Engineer: The surface this antibody Fv covers is a helix and its neighbouring acidic loops on a predicted GNAT-family N-acyltransferase from Chitinophagaceae.

The target is: MAIQIIDYGSEAYMQMLQLRHQILRKPLGLELSKRDTVEDESDILIGCFESDKIMGCCMLKKMDAGSMRLRQMAVHSGLQGKGVGRALVGFAETIALDFGYGHMILHARNSAVGFYQKLGYQVFGEPFTEVSLPHRLMEKRLERLL

The starting Fv is: VH: QVQLQESGPGLVKPSETLSLTCTVSGFSVSGNYWHWVRQAPGKGLEWLGVIFLPNITHYNTPFTSRLTISVDTSKNQFSLKLSSVTAADTAVYYCARSEEQTRKHWGQGTLVTVSS VL: EIVLTQSPDFQSVTPKEKVTITCRASQSVKKKLHWYQQKPDQSPKLLIKHASTLISGIPSRFSGSGSGTDFTLTINSLEAEDAATYYCQQSNGVPFTFGQGTKLEIK

A model of the two together, with the target as the first chain:
């Protein structure tokens, strides 16, 4: 299992798009659009691979005021509960710190709040709806050892 | 066992549309990465494009205005249409599937000649 | 667009000799460079993926090396059946491009 940054427009990026469609859009009757893919170019793209096949992914979007937003978290359905999500979040936090960001935020579907709480994230703000599903804002202050 | 087979007319008139189909067996056309590659007689390999999601294709730059790649899930096929062809489009056309980020599975190729 | 330039274009080689084919990329492709063999009237065949990983079933006389912009395919003891055209191909960014090819003939 190898976690790495994905280059936009690579074959690894095509795998990321297919996984995001399968996990995040297809169950809702939605599809990824070409416009969605253009917006990915400015984000940090992260994938978890085994034998050059994608197992999970996420992305980091740079926000104002020193915050990174973790987004598009998707893990292959046959691998859920095997630590892929935890490893991806850990790698993303390290990358955010390396870029000088000390604050991570994300939009969690209600079903994923418990997962992020176990990783040290806290719910904040009001509940909201995104893509017709209930969501919570979650955040974590990132610290590197001295 | 994966098998890919190109089919379509071997002769196309200039200015018309070249249309080819790749029939896939051993894998579903859905959830996979399908490429077209061509090779003019005596020349090298030229990547044309890929389809891997219904609304997302990537085409090689010279072909962005003329090339359409599509999938037919009911027939387990994917296809290529290349409009406004000239003699420069005469080539052997291959369909291929990516595995492990490389084109590991290839069809046998079909020659398409563009001639009056 | 990432241009791949192979060298040489053509080489006539005596059996049992070592053959070296190079591929230079116009910008870094990291290790996302692959090698194919194509015999006359046949489809391309993948030999080496990710610069140096030999594909199962390919003879061990084939090897690959390199990273970034400069890559090499080596055939350590050429066999008659290795007469073919060899292509490098990158998967680092669309459009996915091939080198122009290197034709090997046996003397």
């Amino acid at each position: 299992m190898a976690i790495q940054i994905i280059d936009y427009g690579s074959e690894a990026y095509m795998q990321m798009l297919q996984l995001r469609h399968q996990i995040l859009r297809k169950p809702l009757g939605l599809e990824l659009s070409k416009r969605d893919t253009v917006e990915d170019e400015s984000d940090i793209l992260i994938g978890c691979f085994e034998s050059d096949k994608i197992m999970g992914c996420c992305m980091l979007k740079k926000m104002d005021a020193g915050s990174m937003r973790l987004r598009q978290m998707a893990v292959h359905s046959g691998l859920q509960g095997k630590g892929v999500g935890r490893a991806l979040v850990g790698f993303a936090e390290t990358i955010a710190l390396d870029f000088g960001y000390g604050h991570m935020i994300l939009h969690a579907r209600n079903s994923a709040v418990g997962f992020y709480q176990k990783l040290g994230y806290q719910v904040f703000g009001e509940p909201f709806t995104e893509v017709s599903l209930p969501h919570r804002l979650m955040e974590k202050r990132l610290e590197r050892l001295l | 066992q994966v098998q890919l087979q190109e089919s379509g007319p071997g002769l196309v008139k200039p200015s018309e549309t070249l249309s080819l189909t790749c029939t896939v067996s051993g894998f579903s056309v859905s959830g996979n990465y399908w490429h077209w590659v061509r090779q003019a007689p005596g020349k090298g390999l030229e990547w044309l494009g890929v389809i891997f999601l219904p609304n997302i294709t990537h085409y090689n730059t010279p072909f962005t205005s003329r090339l359409t790649i599509s999938v037919d899930t009911s027939k387990n096929q994917f296809s290529l249409k290349l409009s406004s062809v000239t003699a420069a489009d005469t080539a052997v056309y291959y369909c291929a599937r990516s595995e492990e980020q490389t084109r590991k599975h290839w069809g046998q190729g079909t020659l398409v000649t563009v001639s009056s | 667009e990432i241009v791949l330039t192979q060298s040489p274009d053509f080489q006539s080689v005596t059996p049992k000799e070592k053959v070296t084919i190079t591929c230079r990329a116009s910008q870094s492709v990291k290790k996302k460079l692959h090698w194919y063999q194509q015999k006359p009237d046949q489809s391309p065949k993948l030999l080496i993926k990710h610069a140096s990983t030999l594909i199962s079933g390919i003879p061990s006389r084939f090897s690959g090396s390199g990273s970034g912009t400069d890559f090499t395919l080596t055939i350590n003891s050429l066999e008659a059946e290795d007469a073919a055209t060899y292509y490098c191909q990158q998967s680092n960014g669309v459009p996915f491009t091939f080198g122009q090819g290197t034709k090997l003939e046996i003397k």

Analyst: All structures and binding changes here are computed, not measured. H: and L: mark the antibody's heavy and light chains, target residues have no prefix, and numbering is sequential along each chain.

Engineer: L:Gly93 in CDR-L3 grazes Gly9 and Ser10. What happens to binding with L:Gly93Asn?

Analyst: Predicted binding improves, and this mutant becomes the parent sequence. The asparagine also brushes Tyr8, but such light contacts don't explain the gain.

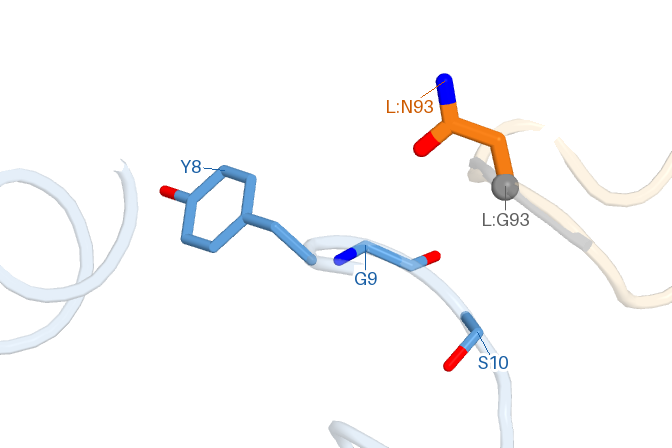
L:Gly93Asn, with the old residue gray, the new one orange, and target Tyr8, Gly9 and Ser10 blue. Each close-up shows one of several predicted models, with close polar atoms joined by dashes; the text counts only contacts that most of the models share.

Engineer: H:Phe52 in CDR-H2 rests against Met14 and Leu17, and its backbone hydrogen-bonds to Gln18. True or false: H:Phe52Trp changes binding very little.

Analyst: False; predicted binding deteriorates sharply, so the parent sequence stays. No reliable bound arrangement emerges, perhaps because the larger ring cannot fit against the helix.

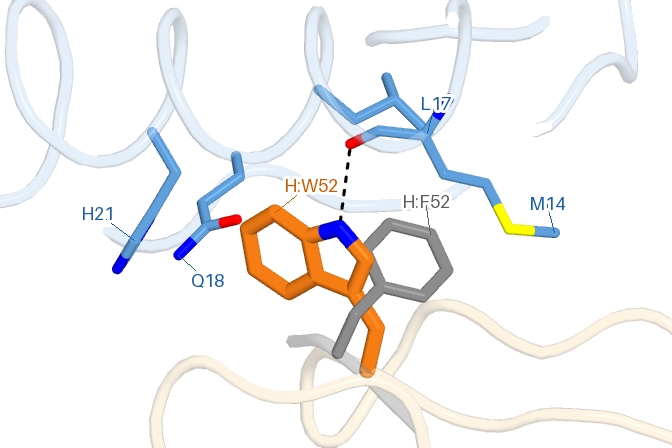
H:Phe52Trp beside Met14, Leu17, Gln18 and His21.

Engineer: H:Asn32 in CDR-H1 makes a backbone hydrogen bond to Gln18. In what direction, if any, would H:Asn32Gln move binding?

Analyst: Steeply downward in the prediction, with no dependable placement on the target. A backbone contact alone doesn't explain this sensitivity to a longer side chain.

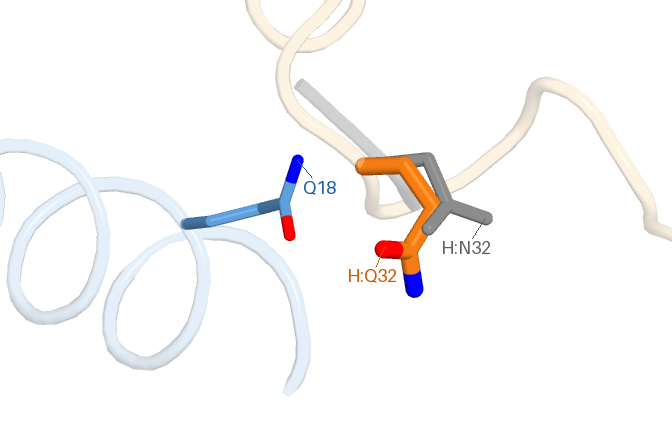
H:Asn32Gln near Gln18, overlaid on the parent's pose.

Engineer: H:Ser98 in CDR-H3 hydrogen-bonds to Glu11. Give me a call on H:Ser98His: keep, cut, or indifferent?

Analyst: Cut; modelled binding is far worse and the complex uncertain. A small hydroxyl probably reaches the carboxylate where a ring has no room.

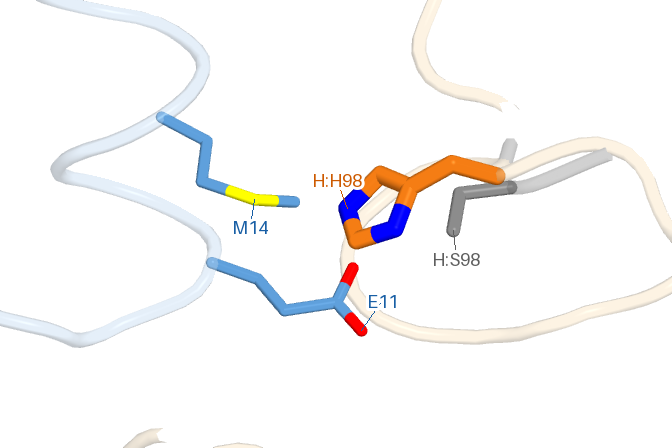
H:Ser98His near Glu11 and Met14, overlaid on the parent's pose.

Engineer: L:Val94 in CDR-L3 shares a backbone-to-backbone hydrogen bond with Gly9. Does L:Val94Leu outperform the parent sequence?

Analyst: No, it is predicted to underperform badly, without a trustworthy binding position. Valine's compact, branched shape may help hold the two backbones together.

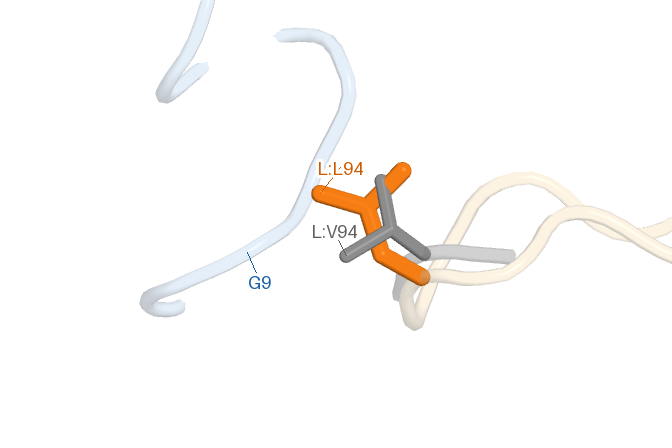
L:Val94Leu near Gly9, overlaid on the parent's pose.

Engineer: H:Gln101 in CDR-H3 lies against Glu11 and Ala12 and hydrogen-bonds to the Asp52 backbone. What happens with H:Gln101Tyr?

Analyst: Binding is expected to deteriorate greatly, and the docking becomes unclear. Tyrosine probably cannot reproduce the fit of the slender, flexible amide.

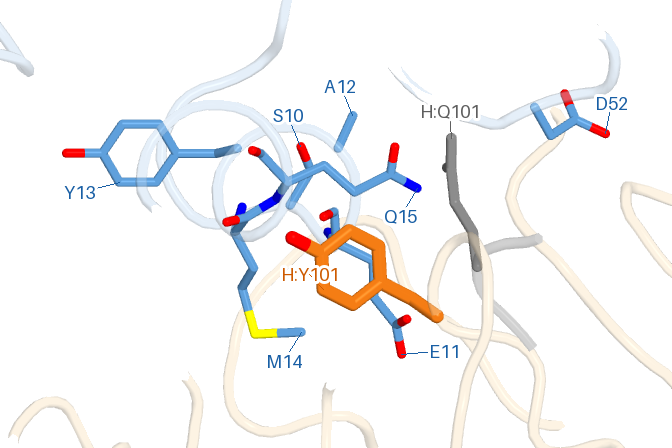
H:Gln101Tyr near Glu11, Ala12 and Asp52, overlaid on the parent's pose.

Engineer: H:Phe52 meets Met14, Leu17 and Gln18, while L:Phe96 in CDR-L3 covers Ser10, Glu11 and Met14. True or false: H:Phe52Tyr with L:Phe96Ile changes binding very little.

Analyst: False; computed binding falls a long way, leaving no credible pose. Both swaps may disturb the packing around Met14, and neither can be blamed separately.

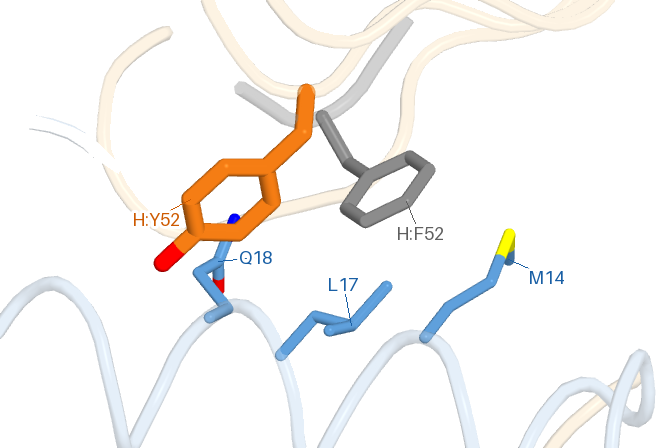
H:Phe52Tyr near Met14, Leu17 and Gln18, overlaid on the parent's pose.

Engineer: H:His58 in CDR-H2 touches Met14. Which way, if any, would H:His58Phe move binding?

Analyst: Upward, by prediction, making this the parent sequence. Phenylalanine contacts Tyr13, Met14 and Leu17, a nonpolar patch that probably prefers it to polar histidine. The pose shifts: H:Ile56 reaches Ser33 and Thr37, and L:Lys32 forms a salt bridge with Glu11. Meanwhile H:Asn32 loses Gln18, H:Tyr33 loses Gln15, and H:Val50 loses Met14.

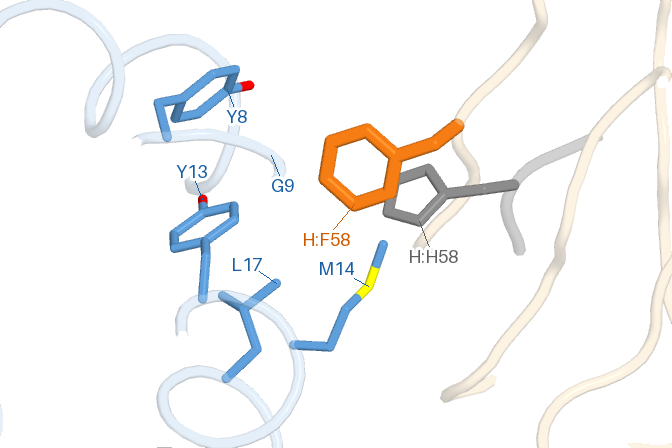
H:His58Phe beside Tyr13, Met14 and Leu17.

Engineer: In this parent sequence, H:Gln101 rests only on Glu11. Your call on H:Gln101Tyr here: keep, cut, or indifferent?

Analyst: Cut; predicted binding worsens. Tyrosine touches Glu11 and Gln15, and hydrogen bonds appear from H:Thr57 to Lys34 and from L:Asn93 to Tyr8. These additions don't explain the decline, but tyrosine loses in both backgrounds.

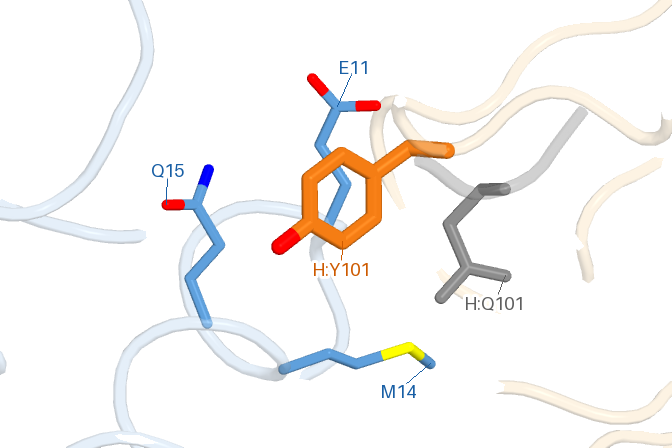
H:Gln101Tyr beside Glu11, Met14 and Gln15.

Engineer: L:Asn92 in CDR-L3 hydrogen-bonds to Glu11, backbone to backbone. Does L:Asn92Leu outperform the parent sequence?

Analyst: No, they are predicted to perform alike, so asparagine stays. The bond persists, presumably because it doesn't involve the side chain.

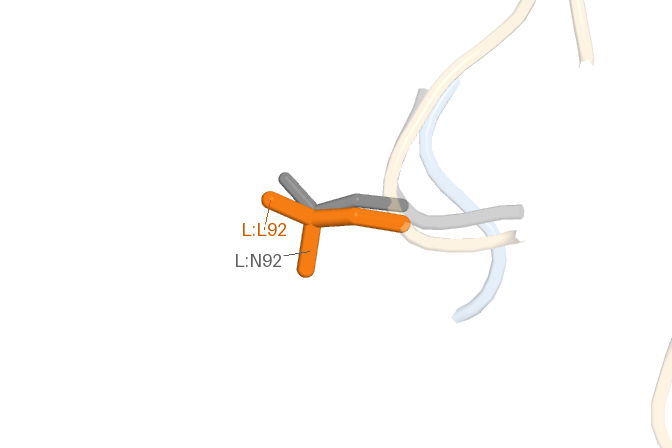
L:Asn92Leu, with no target residue near enough to draw.

Engineer: L:Phe96 now sits against Met14. What happens to binding with L:Phe96Tyr?

Analyst: Modelled binding deteriorates severely, and the antibody cannot be placed reliably. The added hydroxyl may be crowded, or buried without a hydrogen-bonding partner.

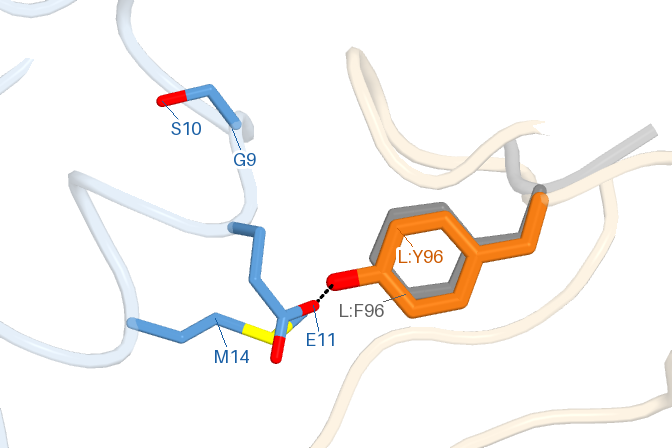
L:Phe96Tyr beside Gly9, Ser10, Glu11 and Met14.

Engineer: H:Leu53 in CDR-H2 spans Leu17, Gln18 and His21. True or false: H:Leu53Tyr changes binding very little.

Analyst: False; predicted binding deteriorates. Tyrosine keeps only His21, H:Tyr33 loses its packing against Gln18, and H:Ile56 trades Ser33 and Thr37 for Leu17. Although H:Pro54 gains His21, the bulky ring seems to seat the loop less well.

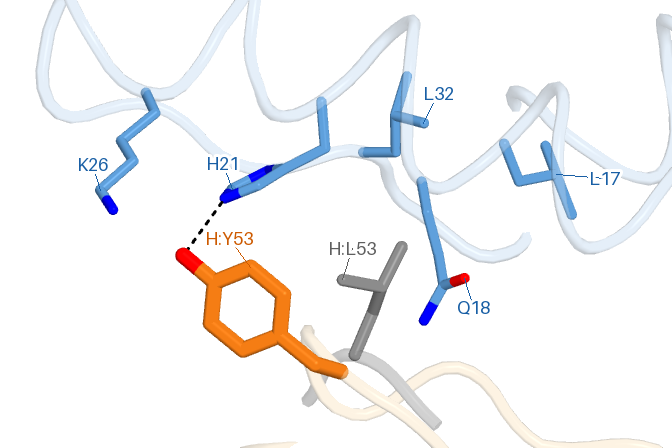
H:Leu53Tyr beside Leu17, Gln18 and His21.

Engineer: H:Tyr33 in CDR-H1 presses against Met14 and Gln18, hydrogen-bonding to the latter. In what direction, if any, would H:Tyr33Ile move binding?

Analyst: Strongly upward in the prediction, and this becomes the parent sequence. Isoleucine touches both residues without that hydrogen bond. The H:Asn32 and H:Phe52 backbones now bond to Gln18, and H:Val50 regains Met14. A smaller side chain may let the heavy chain settle closer, outweighing the loss of Tyr13 by H:Phe58 and of Glu11 by L:Lys32 and L:Asn92.

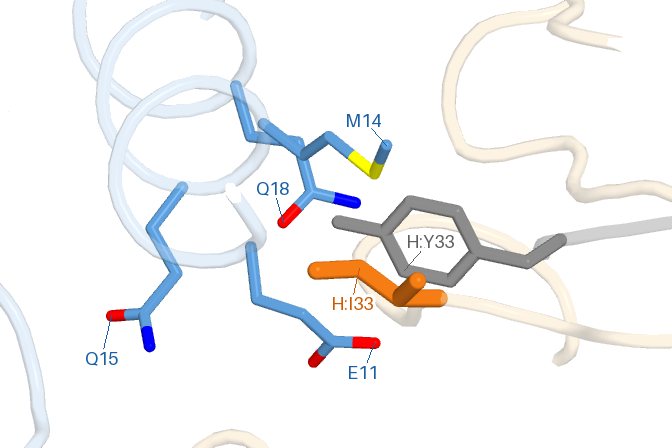
H:Tyr33Ile beside Met14, Gln15 and Gln18.

Engineer: L:Lys30 in CDR-L1 forms a salt bridge with Asp7. Keep, cut, or indifferent on L:Lys30Arg?

Analyst: Indifferent; computed binding is flat, so lysine stays. Arginine preserves the bridge, though L:Lys32 loses its own to Asp7. Either positive side chain seems to serve.

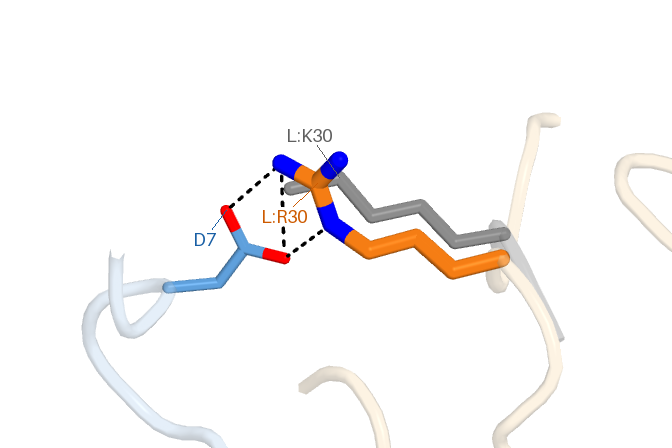
L:Lys30Arg beside Asp7.

Engineer: H:His35 in CDR-H1 hydrogen-bonds to Glu11. Does H:His35Lys outperform the parent sequence?

Analyst: No, it is expected to underperform. Lysine finds no lasting target contact, and Glu11 also loses its packing with H:Gln101 and its salt bridge to H:Arg103. Geometry probably matters more here than extra positive charge.

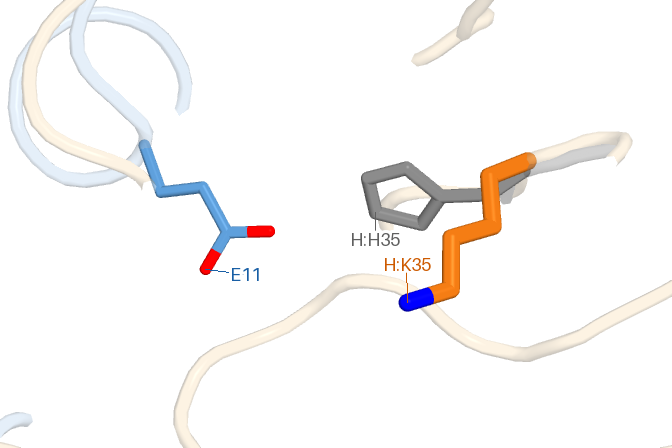
H:His35Lys beside Glu11.

Engineer: H:Glu100 in CDR-H3 leans on Asp52. What happens with H:Glu100Gly?

Analyst: Predicted binding stays level, and the parent sequence is unchanged. Glycine only skims Glu11, Gln15 and Asp52. Contact between two acidic side chains may have been worth little.

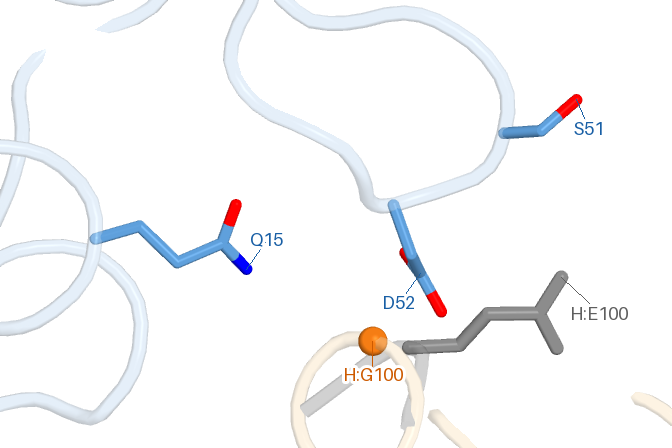
H:Glu100Gly beside Gln15, Ser51 and Asp52.

Engineer: H:Phe52 contacts Met14, Leu17 and Gln18, while L:Asn93 brushes Tyr8, Gly9 and Ser10. True or false: H:Phe52Val with L:Asn93Arg changes binding very little.

Analyst: False; predicted binding improves, and both swaps carry forward. Valine retains Met14, Leu17 and the backbone bond to Gln18, while arginine forms a salt bridge with Glu41. H:Ile33 gains Gln15, H:Phe58 gains Leu17 and H:Glu100 gains Lys53, as H:Val50 leaves Met14 and H:Leu53 leaves Leu17. The charge pair, the repacking or both could be responsible.

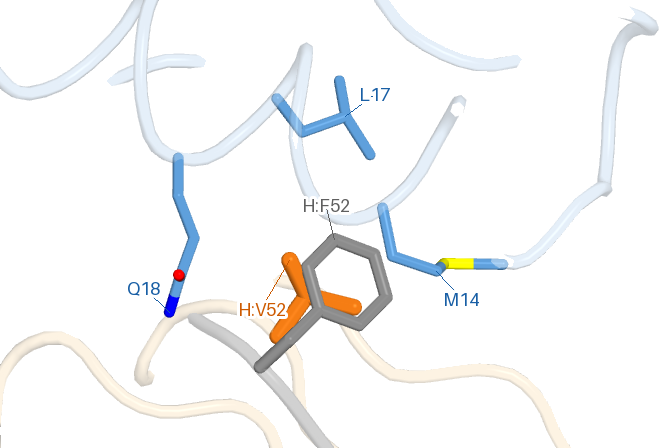
H:Phe52Val beside Met14, Leu17 and Gln18.

Engineer: Which sequence ranks best overall?

Analyst: That mutant, with predicted binding far above the start and a confidently modelled interface. It differs from the start by H:Tyr33Ile, H:Phe52Val, H:His58Phe and L:Gly93Arg.

Its sequence is: VH: QVQLQESGPGLVKPSETLSLTCTVSGFSVSGNIWHWVRQAPGKGLEWLGVIVLPNITFYNTPFTSRLTISVDTSKNQFSLKLSSVTAADTAVYYCARSEEQTRKHWGQGTLVTVSS VL: EIVLTQSPDFQSVTPKEKVTITCRASQSVKKKLHWYQQKPDQSPKLLIKHASTLISGIPSRFSGSGSGTDFTLTINSLEAEDAATYYCQQSNRVPFTFGQGTKLEIK

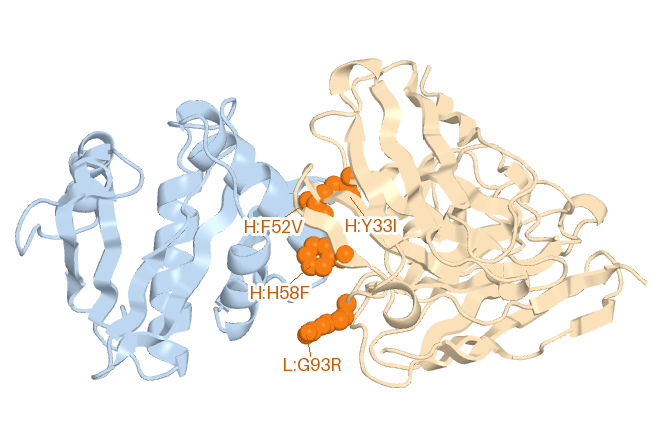
The whole final complex, with the target pale blue, the binder pale orange, and side chains that differ from the start as orange spheres.

Engineer: What does this target want from a binder?

Analyst: The predictions favor nonpolar side chains around Met14 and Leu17: compact ones at H:Ile33 and H:Val52, the latter seen only in a paired swap, and plain aromatic rings at H:Phe58 and L:Phe96. Farther along the helix, they favor H:Leu53 against Gln18 and His21, with backbone hydrogen bonds to Gln18.

Around that core, the preferred design meets Glu11 with H:His35, H:Ser98, H:Gln101 and H:Arg103. Positive side chains face the other acids: L:Lys30 and L:Lys32 at Asp7, L:Lys49 at Asp52, and L:Arg93 at Glu41.

The swaps at L:Lys30, L:Asn92 and H:Glu100 are tolerated. The predictions argue against lysine in place of H:His35, and against added bulk at H:Asn32, H:Val52, H:Leu53, H:Ser98, H:Gln101, L:Val94 and L:Phe96, where side chains larger than the starting ones fare worse.